Editing a minibinder against a Leviviricetes coat protein

The target is a coat protein from Leviviricetes.

Target sequence: MALSDPQSITVNGVASSLPRTGSGPAEGSFTSSDGSLQLTARHQYGRRTRRTIRLTQKKIVPDPLVPATNMPASVSAYLVIDHPPTGFSVAELKYVSDALVAYLAAASGGKVSQLLGGES

Starting binder sequence: DVVDDMLEAMQEILDESESENDIIIYVAFMTREEFEEVMEKRKGFKIDAGILADGSDDNISVVFFLPRA

This is the structural model for those sequences.
Amino acid sequence: MALSDPQSITVNGVASSLPRTGSGPAEGSFTSSDGSLQLTARHQYGRRTRRTIRLTQKKIVPDPLVPATNMPASVSAYLVIDHPPTGFSVAELKYVSDALVAYLAAASGGKVSQLLGGES
Amino acid sequence: DVVDDMLEAMQEILDESESENDIIIYVAFMTREEFEEVMEKRKGFKIDAGILADGSDDNISVVFFLPRA
């Protein structure tokens, strides 16, 4: 099933609409009107199936080498789901996805904060 | 080999990543034997891993947090 157009992503309480900006047989991309948020989804098929959702935030920051100027910066969050091509139902895959979401959300997002702080 | 394919895929994503602040979460459905092999073969990778679901030795799901820097 194709992802709906547009996608909606809320960052720090601010919802952004991301209309589709690219499409391929196993790939889609969605970008906010100001270009600051991009969502891509892709699938790779073979001995194993690999599915990737990538959210990229772009912003302009001061250039540390030239203080009076700015430069682009970006950061991405990737979620990859790697599974055998057969043997798992959609429900089984979703069950694990739900567990991951709960794990990351627990303790007010404590695991994500630990990852951002370089904890392992 | 499934394990070699997964390690290669992890490296491809690390090569694609443009920022040391990127967050890369890799979830794999595998056997426990495959998970043990990934952890044994991960030389040079600092991979932190956790088991999300442990239904049987033939059917576990593991989250890998791929390192930046």

All structures and binding outcomes here are computed predictions, and none has been measured in an experiment.

The first mutant, S17D, is predicted to bind more weakly than the starting design, which is the initial incumbent. The binder's Ser17 lies in a loop and only grazes the target's Tyr78. With aspartate there, the model cannot place the binder reliably, and so faint an original contact does not explain the loss.

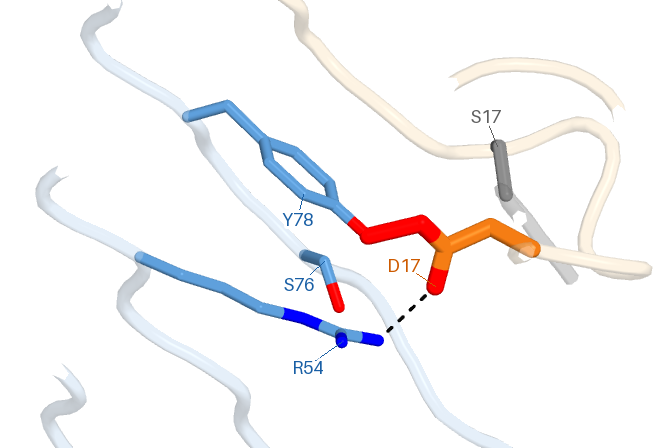
S17D is shown near target Arg54, Ser76 and Tyr78, with the old side chain in gray, the new one in orange and target residues in blue. These views use one predicted model apiece and draw its polar contacts as dashes; only those that persist from model to model count as bonds in the text.

Combining I25V and Y26K gives a large predicted loss. Both positions lie in the binder's first strand, which pairs with a target strand. Ile25 rests against the target's Leu79, Leu100 and Leu104, while Tyr26 lies on Arg50, Val80 and Asp82 and hydrogen-bonds to the last. The mutant's pose is uncertain. Valine may fill too little space, or lysine may be repelled by Arg50.

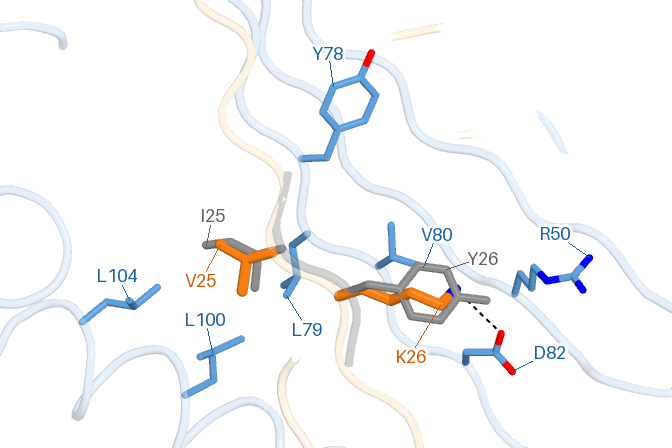
I25V and Y26K are shown with target Arg50, Leu79, Val80, Asp82, Leu100 and Leu104.

L52Y is predicted to weaken binding. Leu52, in the binder's second strand, touches Leu100 on a target helix, whereas tyrosine finds no stable contact. The binder's Ile25 also loses Leu100 and Leu104, and its Glu16 loses a salt bridge to Arg54, suggesting that the bulky ring disturbs the wider fit.

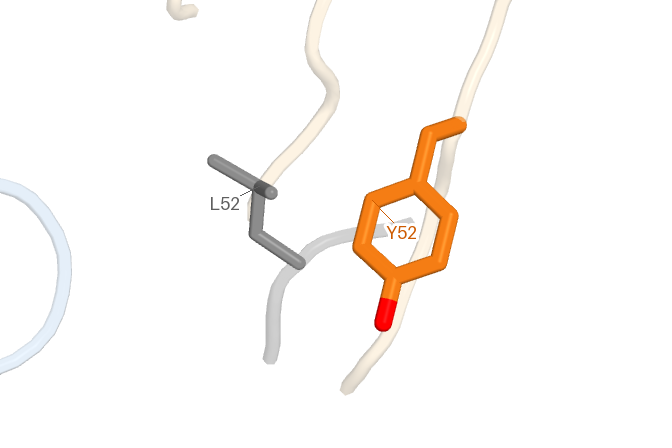
L52Y is shown with the old binder overlaid on the new pose and no target residue near enough to draw.

With S61A, predicted binding is essentially unchanged, and the incumbent stays. Serine and alanine at this third-strand position both sit against the target's Val96, so the hydroxyl appears dispensable.

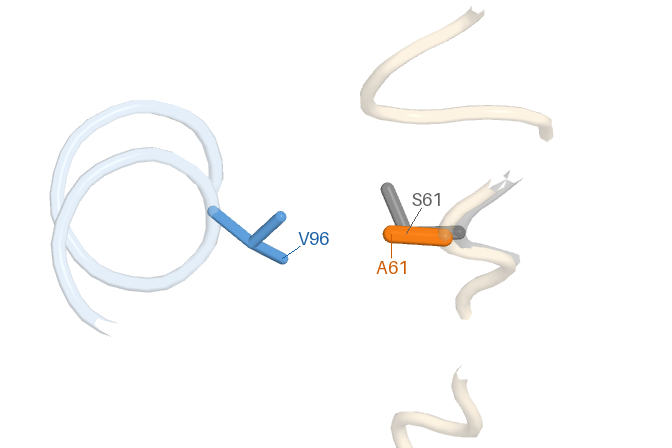
S61A is shown beside target Val96.

The mutant carrying D1E and E16R is less likely to bind, by the model. The binder's Asp1 only brushes the target's Arg47, but Glu16, on the first helix, forms salt bridges with Arg42 and Arg54. No reliable pose emerges. Placing an arginine opposite those arginines is the likelier cause, although the edits are not separated.

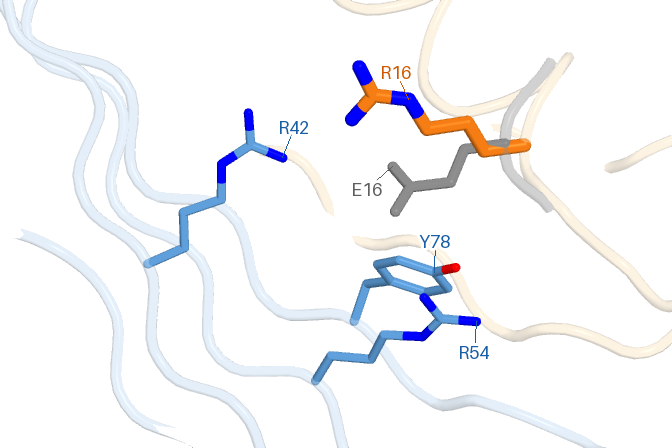
E16R is shown with target Arg42, Arg54 and Tyr78.

M6W with F29Y is predicted to bind much more weakly. The binder's helical Met6 leans on the target's Arg48, and its first-strand Phe29 nestles among His83, Phe88, Leu93 and Val96. The new arrangement is uncertain, but tryptophan could crowd the arginine, and tyrosine brings a hydroxyl into a largely nonpolar pocket.

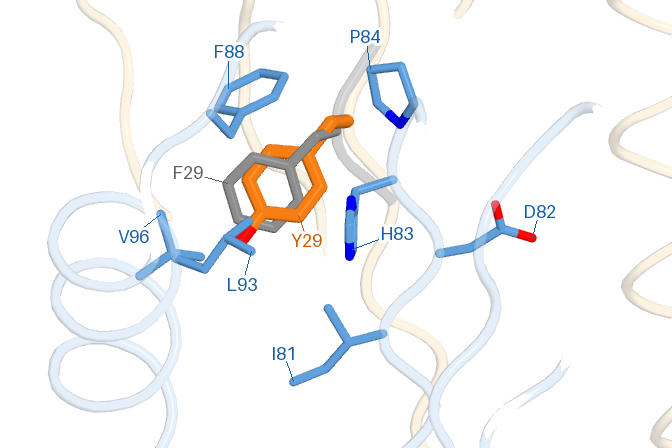
F29Y is shown among target His83, Phe88, Leu93 and Val96.

Predicted binding is sharply reduced by V2A and A9I together. On the binder's first helix, Val2 contacts the target's Arg48 and Ala9 contacts Arg50. Again the model settles on no dependable pose. Isoleucine may be too large beside Arg50, though trimming Val2 could also contribute.

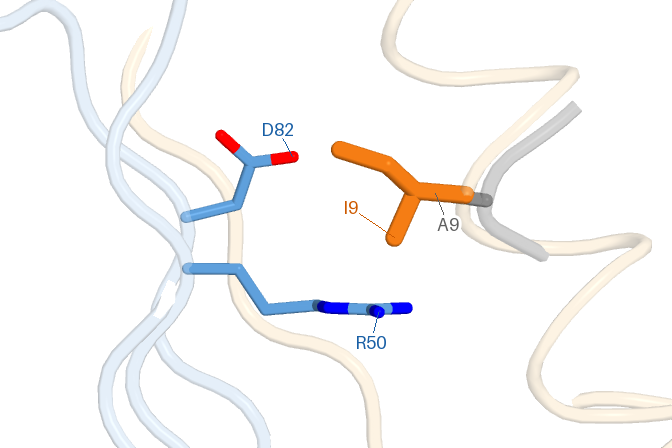
A9I is shown near target Arg50 and Asp82.

A9G is predicted to bind more tightly and becomes the incumbent. Glycine has almost no contact with the target's Arg50, against which alanine rested. Elsewhere, the binder's Glu12 gains a hydrogen bond to Gln44, and its Asp22 leaves Tyr78. Glycine usually destabilizes a helix, but removing the methyl group may let this one settle better against the target.

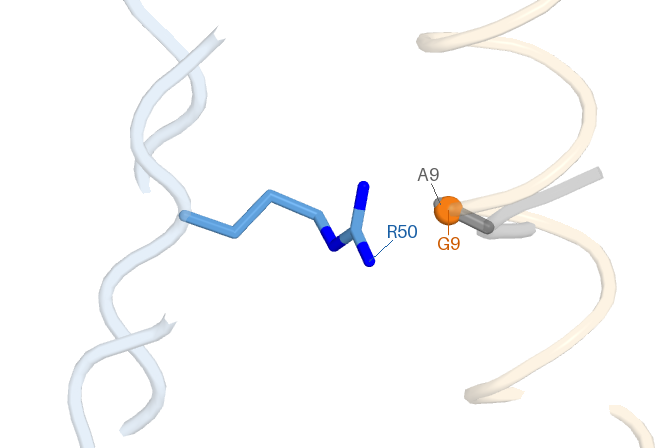
A9G is shown beside target Arg50.

V27L and G55L together give a predicted gain, and both are carried forward. The binder's Leu27 keeps valine's backbone hydrogen bonds to the target's Val80 and Asp82 and also reaches Val96, Ser97 and Leu100. In a binder loop, Leu55 meets Phe88 and Val96, where glycine had no lasting contact. The binder's Val63 picks up Leu100 as Ile25 releases it, and Ser61 leaves Val96. Fuller burial of this nonpolar surface plausibly explains the gain, but neither leucine can be credited alone.

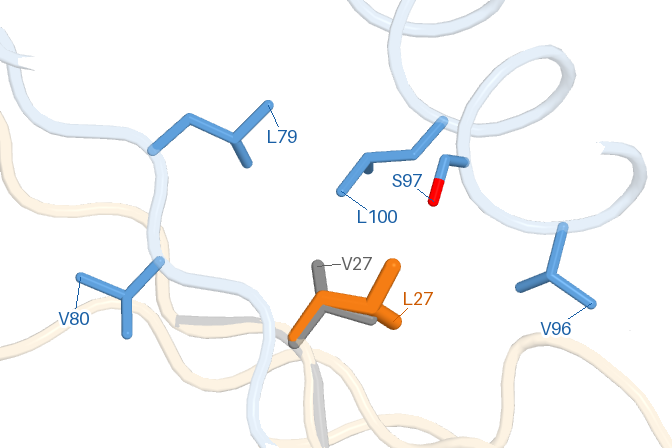
V27L is shown with target Val80, Val96, Ser97 and Leu100.

E16K with I23F is predicted to bind more weakly than the new incumbent. Lysine gives up the salt bridges of the binder's Glu16 and puts positive charge near the target's Arg42. In the first strand, Phe23 keeps its backbone pairing and its contact with Ala77 but trades Leu116 for Val112 and Leu115. Charge repulsion fits the earlier E16R mutant, though the ring may share the blame.

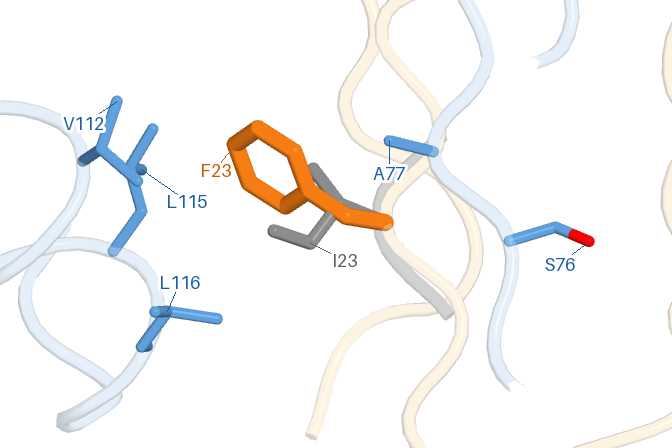
I23F is shown with target Ala77, Val112, Leu115 and Leu116.

A large predicted loss follows S17Q and I25L. The binder's Gln17 skims the target's Tyr78 as serine did, and Leu25 retains the backbone bonds and the contacts with Leu79 and Leu104. The salt bridge to Arg54 passes from the binder's Glu16 to Glu18, and Asp22 returns to Tyr78. These modest shifts do not account for so large a drop.

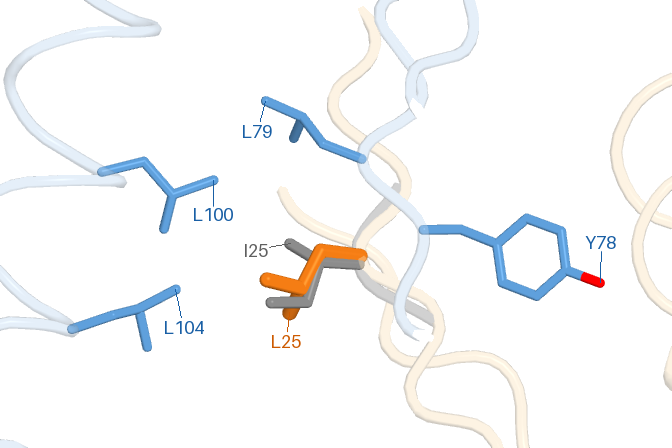
I25L is shown with target Tyr78, Leu79, Leu100 and Leu104.

V2I and D22Q together are predicted to weaken binding. The binder's Ile2 adds contact with the target's Arg47 to that with Arg48. Gln22, in the loop before the first strand, loses aspartate's hydrogen bond to the Ser76 backbone, although neighboring Asn21 now pairs with that residue. Binder Glu16 also parts from Arg54, and Ile23 from Ala77, so the rearranged loop may cost more than Ile2 adds.

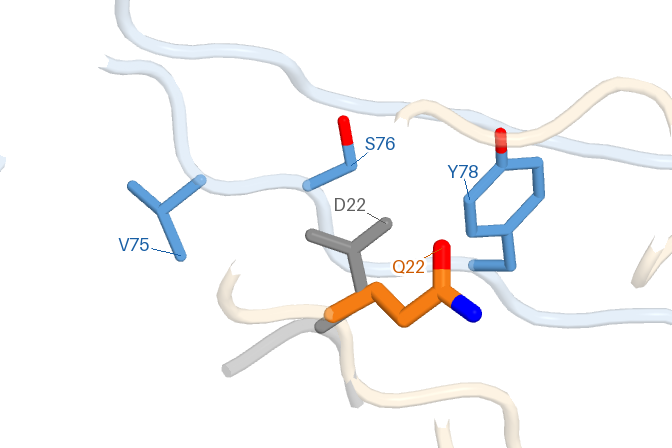
D22Q is shown near target Val75, Ser76 and Tyr78.

Y26T with F65L reduces predicted binding. The binder's Thr26 still touches the target's Val80 but lacks tyrosine's contact with Arg50 and its hydrogen bond to Asp82, and binder Ile13 slips off Val80. In the third strand, Leu65 meets Leu115 as phenylalanine did. The contacts point toward position 26, without isolating it.

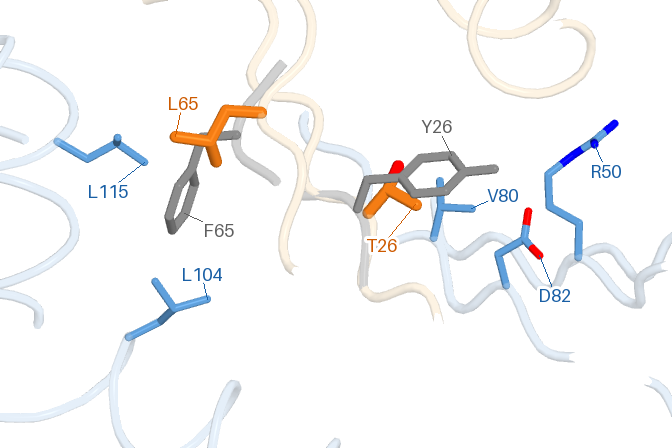
Y26T and F65L are shown with target Arg50, Val80, Asp82, Leu104 and Leu115.

The mutant with V2D and I23L is more likely to bind, by the model, and takes over as incumbent. The binder's Asp2 forms salt bridges with the target's Arg47 and Arg48, where valine merely rested on Arg48, and Asp5 shifts its salt bridge from Arg47 to Arg50. Leu23 preserves the strand pairing while exchanging Ala77 and Leu116 for Leu115. Better charge matching is an attractive explanation, but the leucine may help too.

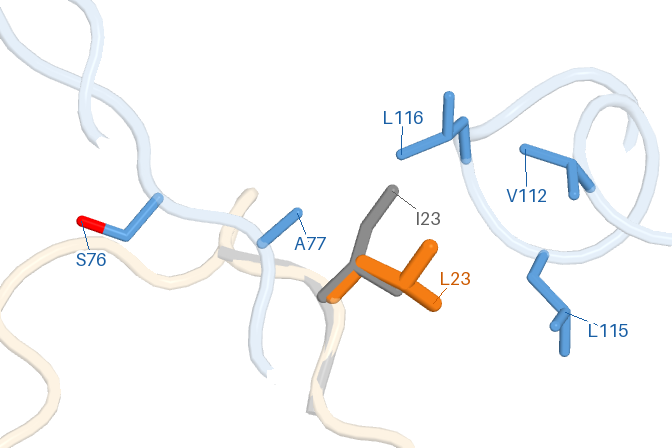
I23L is shown with target Ser76, Ala77, Leu115 and Leu116.

E12D leaves predicted binding about the same and is not kept. On the binder's first helix, the shorter aspartate scarcely reaches the target's Arg50, with which glutamate formed a salt bridge. That bridge seems expendable here, perhaps because the binder's Asp5 also engages Arg50.

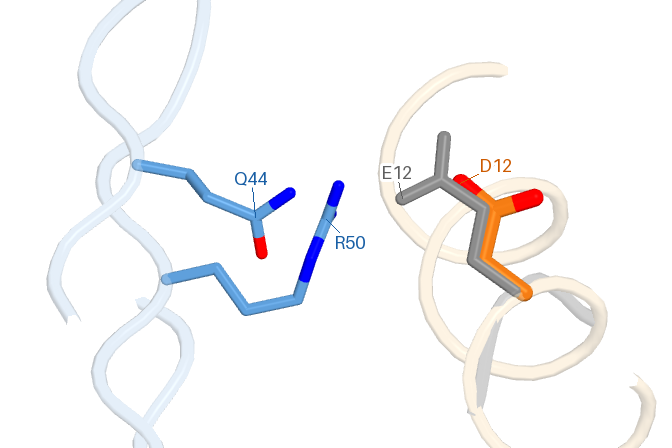
E12D is shown near target Gln44 and Arg50.

L23F with F29Y gives a predicted loss. The binder's Phe23 adds the target's Ala77 and Val112 to Leu115. Tyr29 stays in the pocket and hydrogen-bonds to the Leu93 backbone but loses Ile81. Binder Leu52 gains Val96 and Leu100, while Ile51 leaves Tyr103. Each edit has appeared in an earlier unfavorable pair, suggesting that the added contacts come with a poorer fit, though neither is tested alone.

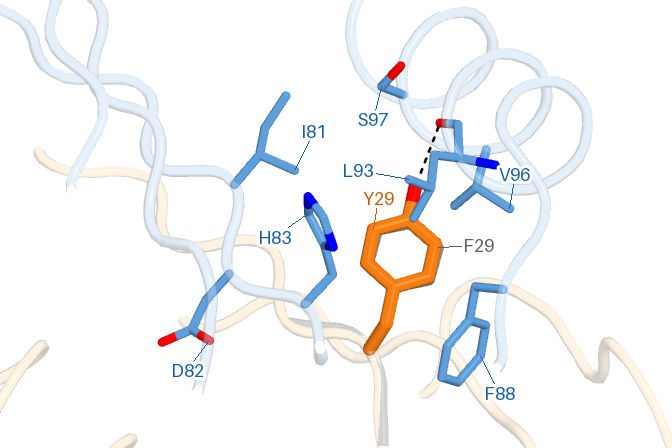
F29Y is shown with target Ile81, His83, Phe88, Leu93 and Val96.

D1Q with I24F is predicted to bind far more weakly. The binder's Gln1 remains at the fringe of the target's Arg47, and first-strand Phe24 rests on Tyr78 as isoleucine did. The larger changes are elsewhere: binder Glu18 and Ser19 gain hydrogen bonds to Ser74, Leu23 moves from Leu115 to Ala77, and the salt bridges from Asp2 to Arg48 and Glu16 to Arg54 break. The larger ring may be displacing the binder.

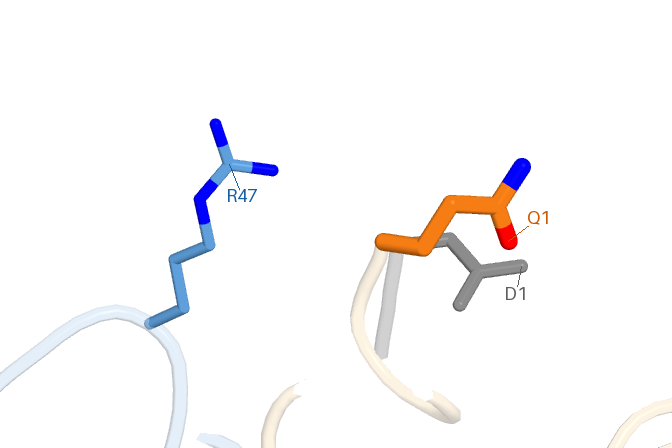
D1Q is shown beside target Arg47.

I25P weakens predicted binding. Proline has no amide hydrogen to donate, and the binder's strand loses its backbone bond from this position to the target's Tyr78, though the one to Val80 survives. Contact with Leu79 and Leu104 gives way to contact with Tyr78. Salt bridges from binder Asp2 to Arg48 and Asp5 to Arg50 also vanish, and a new hydrogen bond from Asn59 to Gly87 apparently cannot compensate.

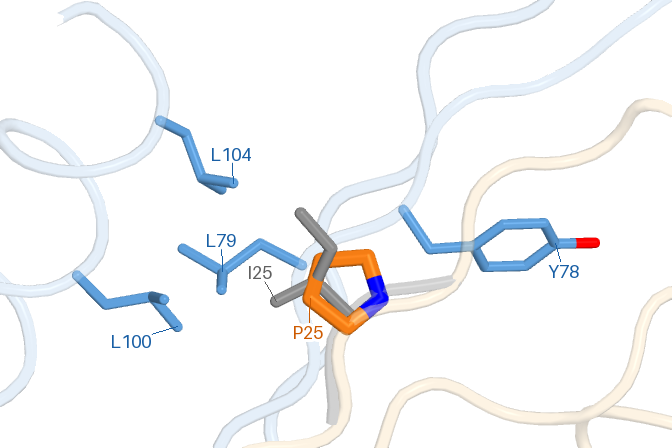
I25P is shown with target Tyr78, Leu79, Leu100 and Leu104.

The best design overall carries V2D, A9G, I23L, V27L and G55L. It is predicted to bind much more tightly than the starting design, and the model is confident of its interface.

Final binder sequence: DDVDDMLEGMQEILDESESENDLIIYLAFMTREEFEEVMEKRKGFKIDAGILADLSDDNISVVFFLPRA

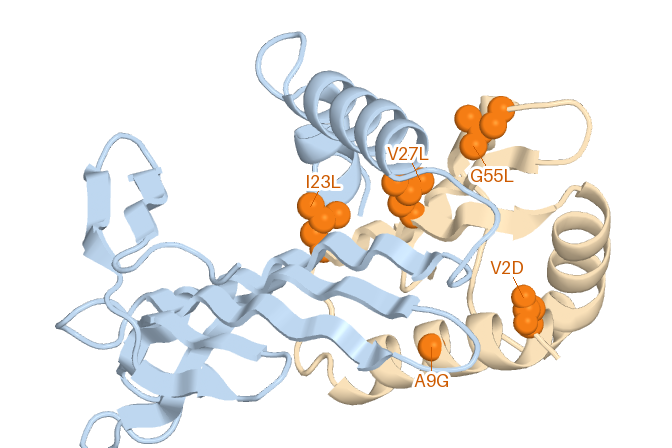
The final complex is shown with the target in pale blue, the binder in pale orange and the side chains that differ from the start as orange spheres.

Against this target, the predictions favor a binder strand, here positions 23 to 29, whose backbone pairs with the target's Ser76, Tyr78, Val80 and Asp82. Its side chains should fit the neighboring nonpolar surface: Leu23 against Leu115, Ile25 against Leu79 and Leu104, Leu27 against Val96 and Leu100, and Phe29 in the pocket by Phe88 and Leu93. The binder's Leu55 extends that cover. On the strand's other face, the favored designs keep Ile24 on the target's Tyr78 and Tyr26 bonded to its Asp82, with binder Asp22 holding Ser76 just before the strand.

The predictions also favor acidic residues on the binder's first helix, with Asp2 facing the target's Arg47 and Arg48, Asp5 facing Arg50, and Glu16 facing Arg42 and Arg54. Binder position 9 does best with glycine, while position 12 tolerates aspartate and position 61 alanine. Proline at 25, tyrosine at 52 and aspartate at 17 are each disfavored alone. On the less certain evidence of paired edits, the model also argues against positive charge at 16, aromatic rings at 23 or 24, a branched side chain at 9, and replacing Ile25, Tyr26 or Phe29.